# Mutational analysis of a minibinder against a GatB/YqeY domain-containing protein

Target, a GatB/YqeY domain-containing protein (possibly a single domain of it): MSLKDRLLNDMKESMKNKDKDRLSVIRMARAAILNAEKEKMRELEEGEVIEVLAREVKQRKESLPEFEKGNRPDLVEKIQREIDVLMEYLPKQLTETEIEDIVRQTIMELGANSLKDMGKVMGKLMPQLKGRADGSLVNKIVKQLLQ

Starting binder, 70 residues: PPVSEEELQRLLAEYFSHPEEFAEKLVRSPLDVRERLEAAMAFEEAYRWFGADGRAMRRAIRILREELRR

Folding the sequences together gives this model.
Amino acid sequence: MSLKDRLLNDMKESMKNKDKDRLSVIRMARAAILNAEKEKMRELEEGEVIEVLAREVKQRKESLPEFEKGNRPDLVEKIQREIDVLMEYLPKQLTETEIEDIVRQTIMELGANSLKDMGKVMGKLMPQLKGRADGSLVNKIVKQLLQ
Amino acid sequence: PPVSEEELQRLLAEYFSHPEEFAEKLVRSPLDVRERLEAAMAFEEAYRWFGADGRAMRRAIRILREELRR
Repeated sequence: MSLKDRLLNDMKESMKNKDKDRLSVIRMARAAILNAEKEKMRELEEGEVIEVLAREVKQRKESLPEFEKGNRPDLVEKIQREIDVLMEYLPKQLTETEIEDIVRQTIMELGANSLKDMGKVMGKLMPQLKGRADGSLVNKIVKQLLQ
Repeated sequence: PPVSEEELQRLLAEYFSHPEEFAEKLVRSPLDVRERLEAAMAFEEAYRWFGADGRAMRRAIRILREELRR
């Protein structure tokens, strides 16, 4: 069952169960996928769907400090619940240690030894890590290891 | 598009090294405008995933979208 099929089925189940919060998140996720498909002028592949959802999670995580700073615990709780629902649809995320191990192995395989090699390291890593890791963290680790 | 993984890695390396020059070459390439736009979006997405500024490729995307409207 594809992720898009899961989202559709879970939307129908949330409507049946009158789970308004879950339904709202699933509708937002489906809208984000449709917007991305409209922009690309084709249907997304499974990995691309995963990346859209991962981006939605990342954006929400990045917004939490502002709501915490603004003393809005109601919005913090709501955003955290949205993250939790979206995470149900994502593959298991790699830890920083796991990412570092993969980056070191890739650098070794490519014989990379300086920042001049960064593009080919990133090009090799992206297909492996997209949807499973935060790309900004990957970028940071690559720069550290090639310096 | 039937691009080998090796060629994709090479193109990404070129883009990361010289983003403005690469974006300009993509805009001027002999490919169909829809193919150029799809490629531009893919490269901009790669930069964004790594947390890098894709300004040059976003500009290329705007140019190619305007071209497609004609």

The site spans two largely helical regions of the target. One is rich in charged residues, including E39, K40, R42, E51 and R55, and faces binder helix 3. The other runs from G119 to N139, exposes M122, M126 and L129, and meets binder helices 1 and 3.

All structures and binding outcomes here come from computation, and none from experiment. Each candidate is built on the best design so far, called the reference, and compared with it. Mutations are always in the binder.

## 1. A46M

A46M is predicted to weaken binding. In the reference, A46 on helix 3 rests against target M126, whereas the candidate cannot be placed on the target with confidence. The space may be too tight for a side chain as long as methionine. Alanine stays.

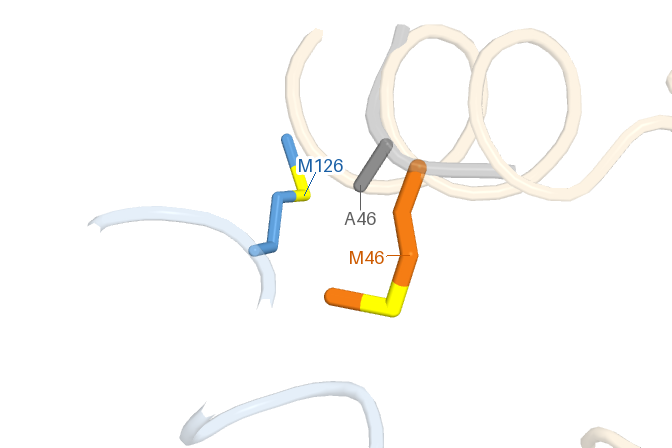
A46M beside target M126, with the old side chain in gray, the new one in orange and target residues in blue. Throughout, dashed lines are the polar contacts of just the one model drawn; the text follows the consensus of the predictions, so the two can differ.

## 2. M41W

Binding is predicted to strengthen with M41W. The original methionine on helix 3 lies against target E39 and K40, while tryptophan contacts target K40 and M41. Its broad ring plausibly covers the nonpolar parts of these side chains better. Binder R34 also gains a hydrogen bond to the backbone of target K40, though it approaches the like-charged target R42. This candidate becomes the reference.

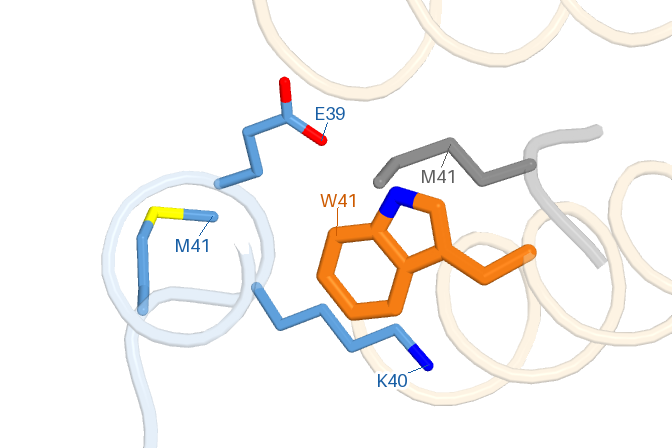
M41W with target E39, K40 and M41.

## 3. E45R

E45R weakens predicted binding. Binder E45, on helix 3, forms a salt bridge with target K40. Arginine pairs with target E48 and E51 instead, but puts a positive charge near K40, and binder W41 loses contact with target M41. The new salt bridges apparently do not make up for these changes, and the mutation is dropped.

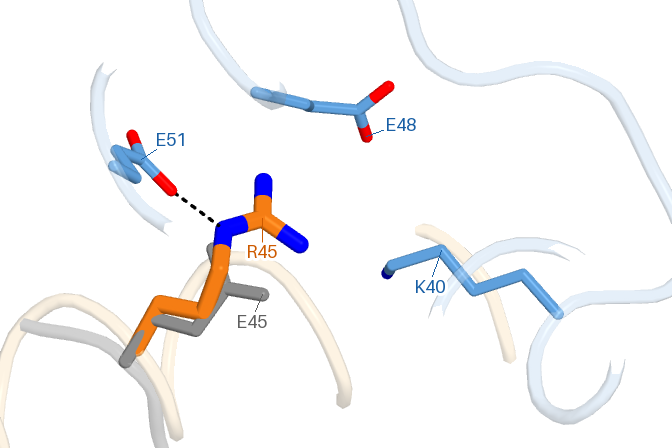
E45R with target K40, E48 and E51.

## 4. Q9E

Q9E leaves predicted binding about the same. Q9 on helix 1 touches target K124; glutamate keeps that contact, adds a salt bridge to the same lysine and reaches target G123. The cost of removing water from the charges may offset their attraction. The reference is unchanged.

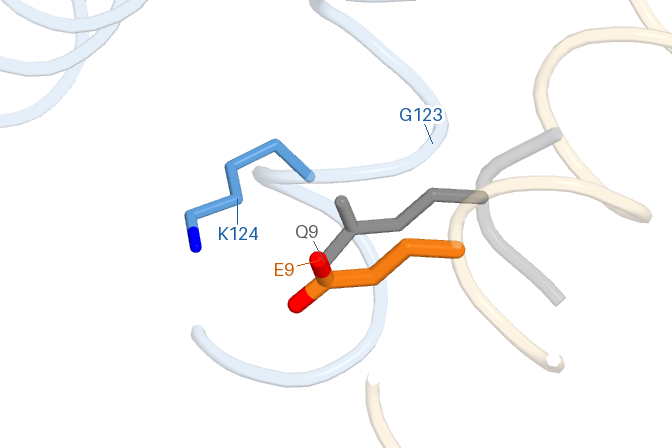
Q9E with target G123 and K124.

## 5. E45D

No appreciable change in binding is predicted for E45D. Aspartate is one methylene shorter than glutamate but still forms the salt bridge with target K40, suggesting that charge matters more here than exact reach. The reference keeps E45.

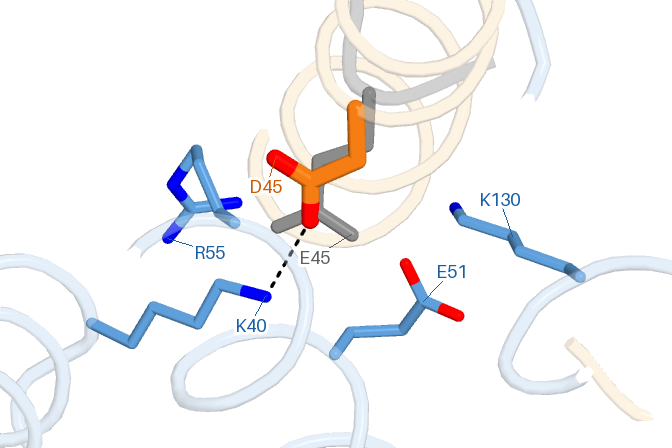
E45D with target K40, E51, R55 and K130.

## 6. E14R

E14R is predicted to strengthen binding greatly. Neither residue at this helix 1 position makes a consistent contact with the target, so direct contacts do not explain the gain. Elsewhere, binder P2 now meets target R42 and E45, and binder L8 meets target M126. Binder W41 loses target M41, and binder W49 loses target V138. The charge reversal may alter how helix 1 sits, but this is conjecture. The candidate is the new reference.

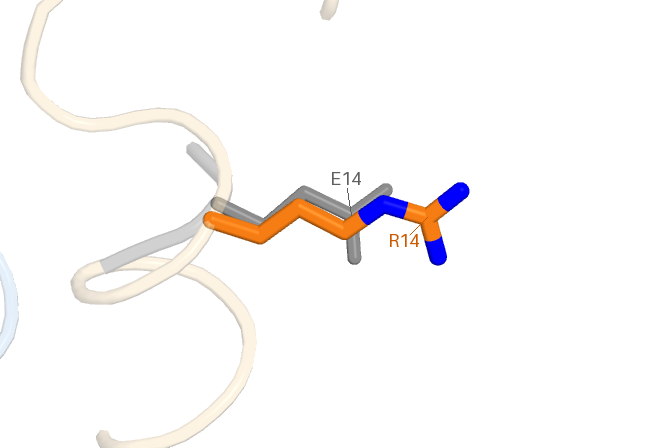
E14R, with no target residue near enough to be drawn.

## 7. W41R

With W41R, predicted binding weakens sharply. Tryptophan lies against target K40, whereas arginine finds no lasting partner. Binder P2 loses target R42 and E45, and binder R34 loses its hydrogen bond to the K40 backbone, although binder L12 gains contact with target M126. A positive side chain is probably a poor substitute for a nonpolar surface beside this lysine. W41 is retained.

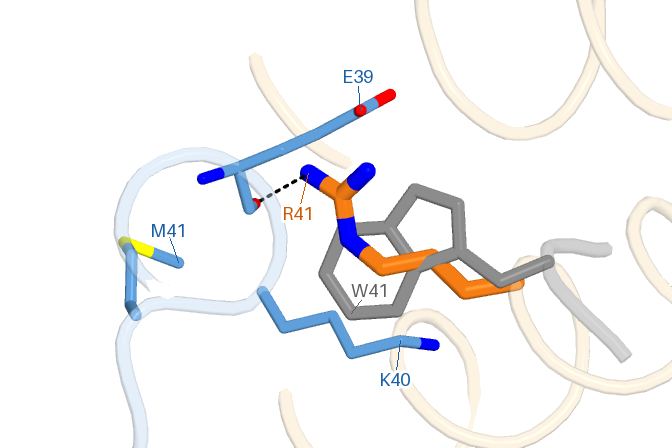
W41R with target E39, K40 and M41.

## 8. R34T

R34T has little effect on predicted binding. R34 on helix 3 hydrogen-bonds to the backbone of target K40 but sits near the positive target R42. The shorter threonine gives up both interactions, and binder W41 regains target M41. These losses and gains may roughly cancel. The mutation is not carried forward.

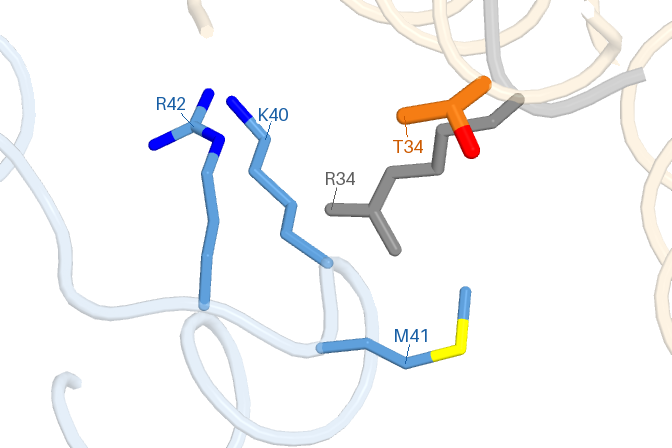
R34T with target K40, M41 and R42.

## 9. R34N

Predicted binding is also essentially unchanged by R34N. Like threonine, asparagine makes no persistent target contact, removing both the hydrogen bond to target K40 and the likely repulsion from target R42. Binder W41 again reaches target M41, and binder L12 reaches target M126. Arginine thus appears dispensable here, though it remains in the reference.

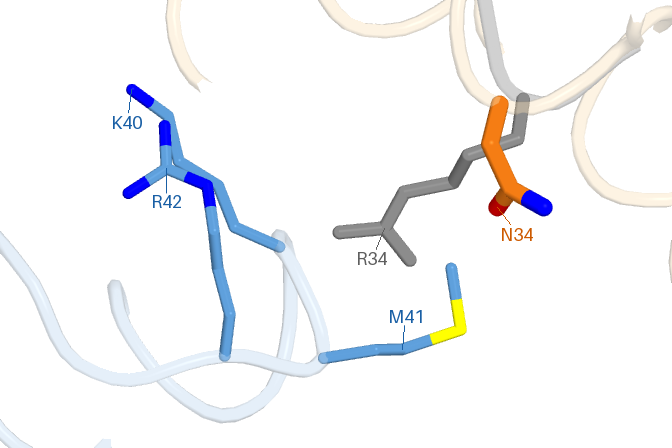
R34N with target K40, M41 and R42.

## 10. L8E

L8E is predicted to weaken binding substantially. L8 on helix 1 leans on target M126, but glutamate has no stable contact, and binder P2 loses target R42 and E45. A carboxylate may be poorly suited to the surroundings of this methionine, with effects that extend to the binder's N-terminus. The candidate is discarded.

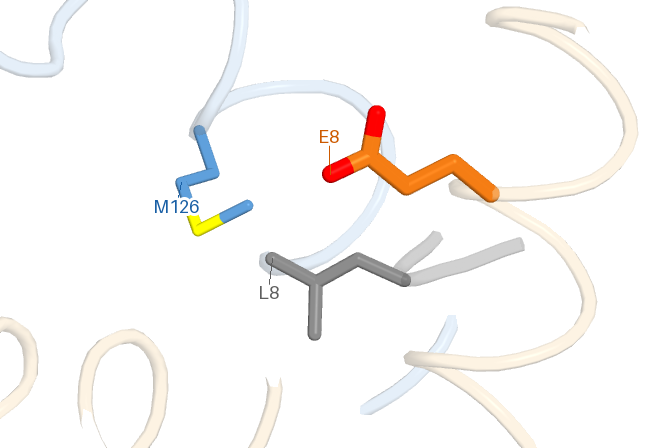
L8E with target M126.

## 11. Q9A

Q9A neither strengthens nor weakens predicted binding appreciably. In the current reference Q9 contacts target G123, and alanine does so as well. Together with Q9E, this suggests that the outer part of the side chain contributes little. Q9 stays.

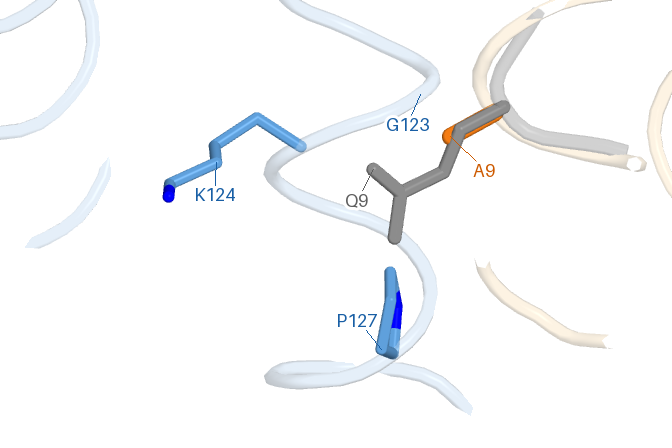
Q9A with target G123, K124 and P127.

## 12. L68F

For L68F, predicted binding holds steady. Both leucine and phenylalanine at this helix 4 position rest against target M41. Either hydrophobic side chain seems adequate, and the ring finds no additional partner. The reference keeps L68.

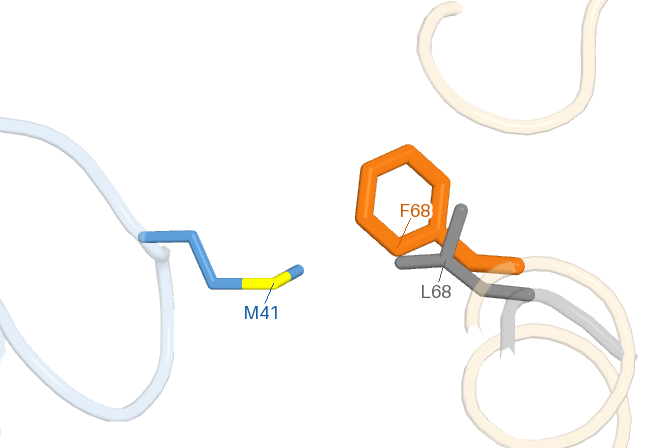
L68F with target M41.

## 13. W49F

W49F is predicted to strengthen binding. W49 on helix 3 sits against target M126, L129, K130 and G135, hydrogen-bonds to the backbone of target A133, and has a main-chain hydrogen bond with target S136. Phenylalanine keeps the packing without those hydrogen bonds. Neighboring binder F50 gains target V138, while binder L8 largely withdraws from target M126. The smaller ring may let the aromatic pair settle better on this nonpolar patch. The candidate becomes the reference.

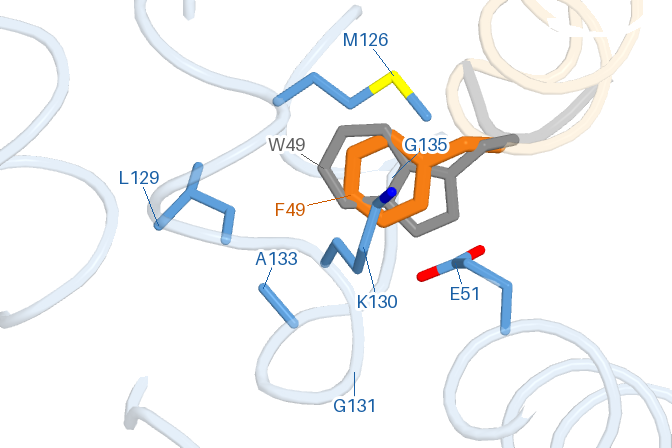
W49F with target E51, M126, L129, K130, G131, A133 and G135.

## 14. R65E

A large weakening of binding is predicted for R65E. R65 on helix 4 lies along target E39, forming a salt bridge with its side chain and a hydrogen bond with its backbone. Glutamate keeps none of this and is probably repelled by E39. A new contact between binder F50 and target G135 does not compensate, and R65 is retained.

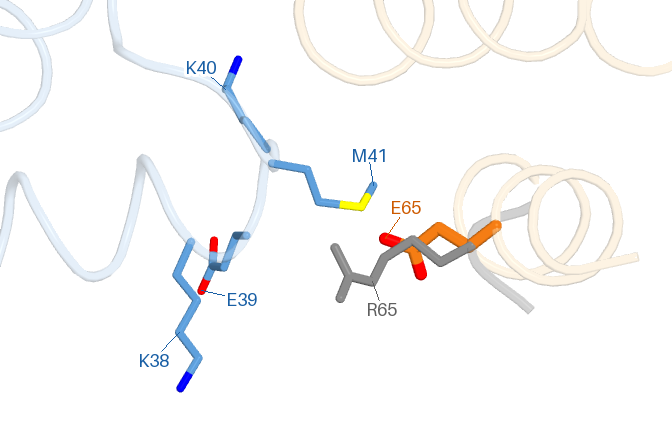
R65E with target K38, E39, K40 and M41.

## 15. E45L

E45L greatly weakens predicted binding. In the reference, binder E45 pairs with target K40 while lying near the like-charged target E48. With leucine, the modelled complex has no reliable arrangement. Taken with E45R and E45D, this points to a preference for an acid opposite K40, despite the nearby target glutamate. The mutation is dropped.

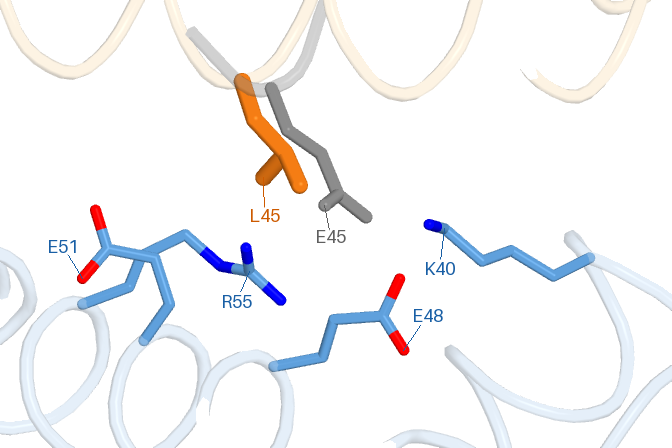
E45L with target K40, E48, E51 and R55.

## 16. L12S

Predicted binding is much weaker with L12S. L12 on helix 1 covers target G123, where the absence of a side chain exposes the helix backbone. The serine candidate has no dependable placement on the target. A small polar residue probably leaves this space unfilled and may also destabilize the binder's own helix. Leucine stays.

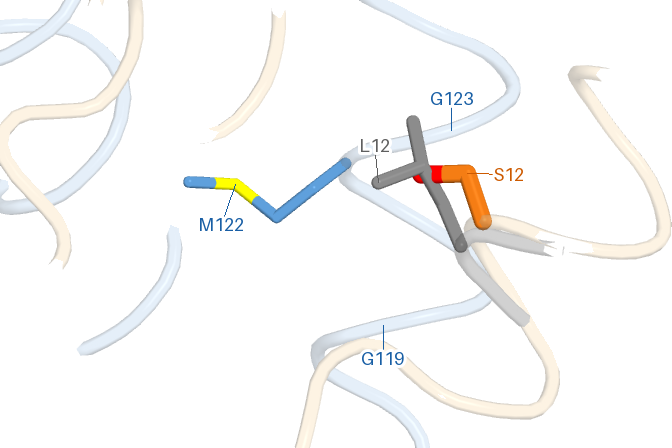
L12S with target G119, M122 and G123.

## 17. F50N

F50N is predicted to weaken binding severely. F50 on helix 3 nestles against target M122, M126, V138 and N139, with a backbone hydrogen bond to N139. With asparagine, the binder's position on the target becomes uncertain. A small amide is unlikely to replace the ring's hydrophobic coverage of this patch, and the reference keeps F50.

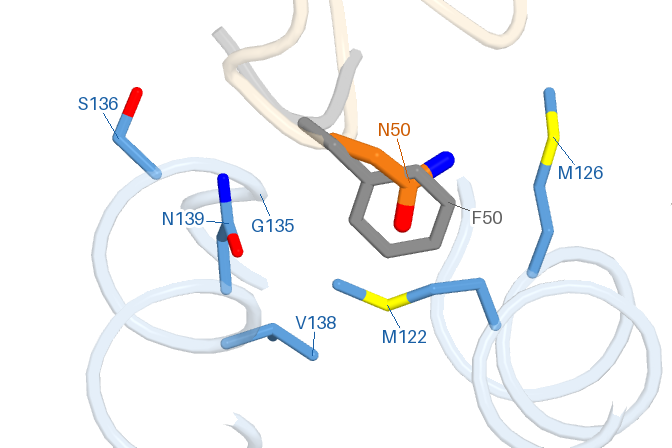
F50N, laid onto the earlier design's pose, with target M122, M126, G135, S136, V138 and N139.

## 18. L8R+E45D+A52L

L8R+E45D+A52L is predicted to strengthen binding. On helix 1, L8 only grazes target M126, whereas R8 lies against it and forms a salt bridge with target E51, albeit near the positive target K130. Binder E5 gains a salt bridge with K130 while approaching the negative E51. On helix 3, D45 preserves the salt bridge with target K40 and now lies near target E51 as well as E48. In the following loop, L52 brushes target N139, where A52 had no regular contact.

The charge network around binder R8 is a plausible contributor, since arginine offers both a nonpolar stem and a positive tip. E45D alone was neutral on an earlier reference, but the other mutations were not tested singly, so none can be given the credit. All three are carried forward.

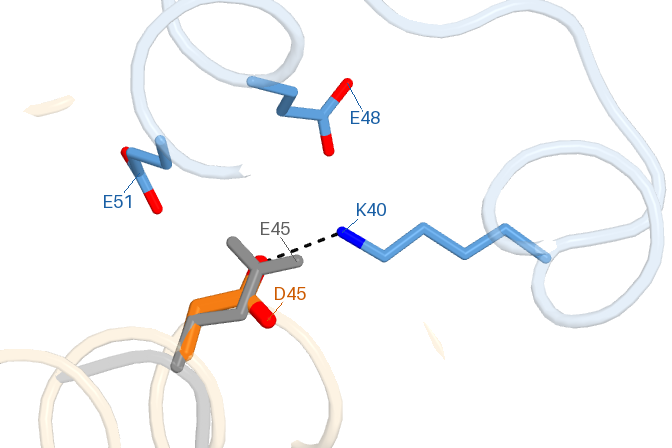
E45D, one of this candidate's mutations, with target K40, E48 and E51.

## Final design

The best design combines L8R, E14R, M41W, E45D, W49F and A52L. It is predicted to bind far more strongly than the starting binder, and its interface is modelled with confidence.

Final sequence: PPVSEEERQRLLARYFSHPEEFAEKLVRSPLDVRERLEAAWAFEDAYRFFGLDGRAMRRAIRILREELRR

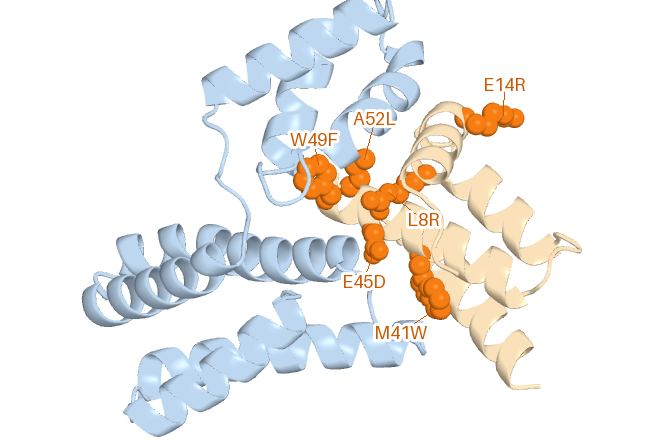
The final complex, with the target in pale blue, the binder in pale orange and side chains that differ from the start as orange spheres.

## What the predictions favor for this target

The predictions favor close nonpolar packing on the target surface from M122 to V138. Binder positions 49 and 50 supply aromatic rings, with phenylalanine preferred to tryptophan at 49. Position 46 does better with alanine than methionine against target M126, and position 12 favors leucine over target G123. Small polar residues at 12 and 50 are best avoided.

Along target E39 to M41, the predictions favor tryptophan at binder position 41, either acid at 45 opposite target K40, and arginine at 65 opposite target E39. Arginine at 41, arginine or leucine at 45, and glutamate at 65 all weaken predicted binding. Position 8 disfavors glutamate but accommodates leucine or, in the combination tested, arginine.

Arginine is strongly favored over glutamate at binder position 14, although it has no consistent target contact. Positions 9, 34 and 68 tolerate the substitutions tried. An added salt bridge does not by itself ensure stronger predicted binding, and a hydrogen bond can be spared where the packing holds.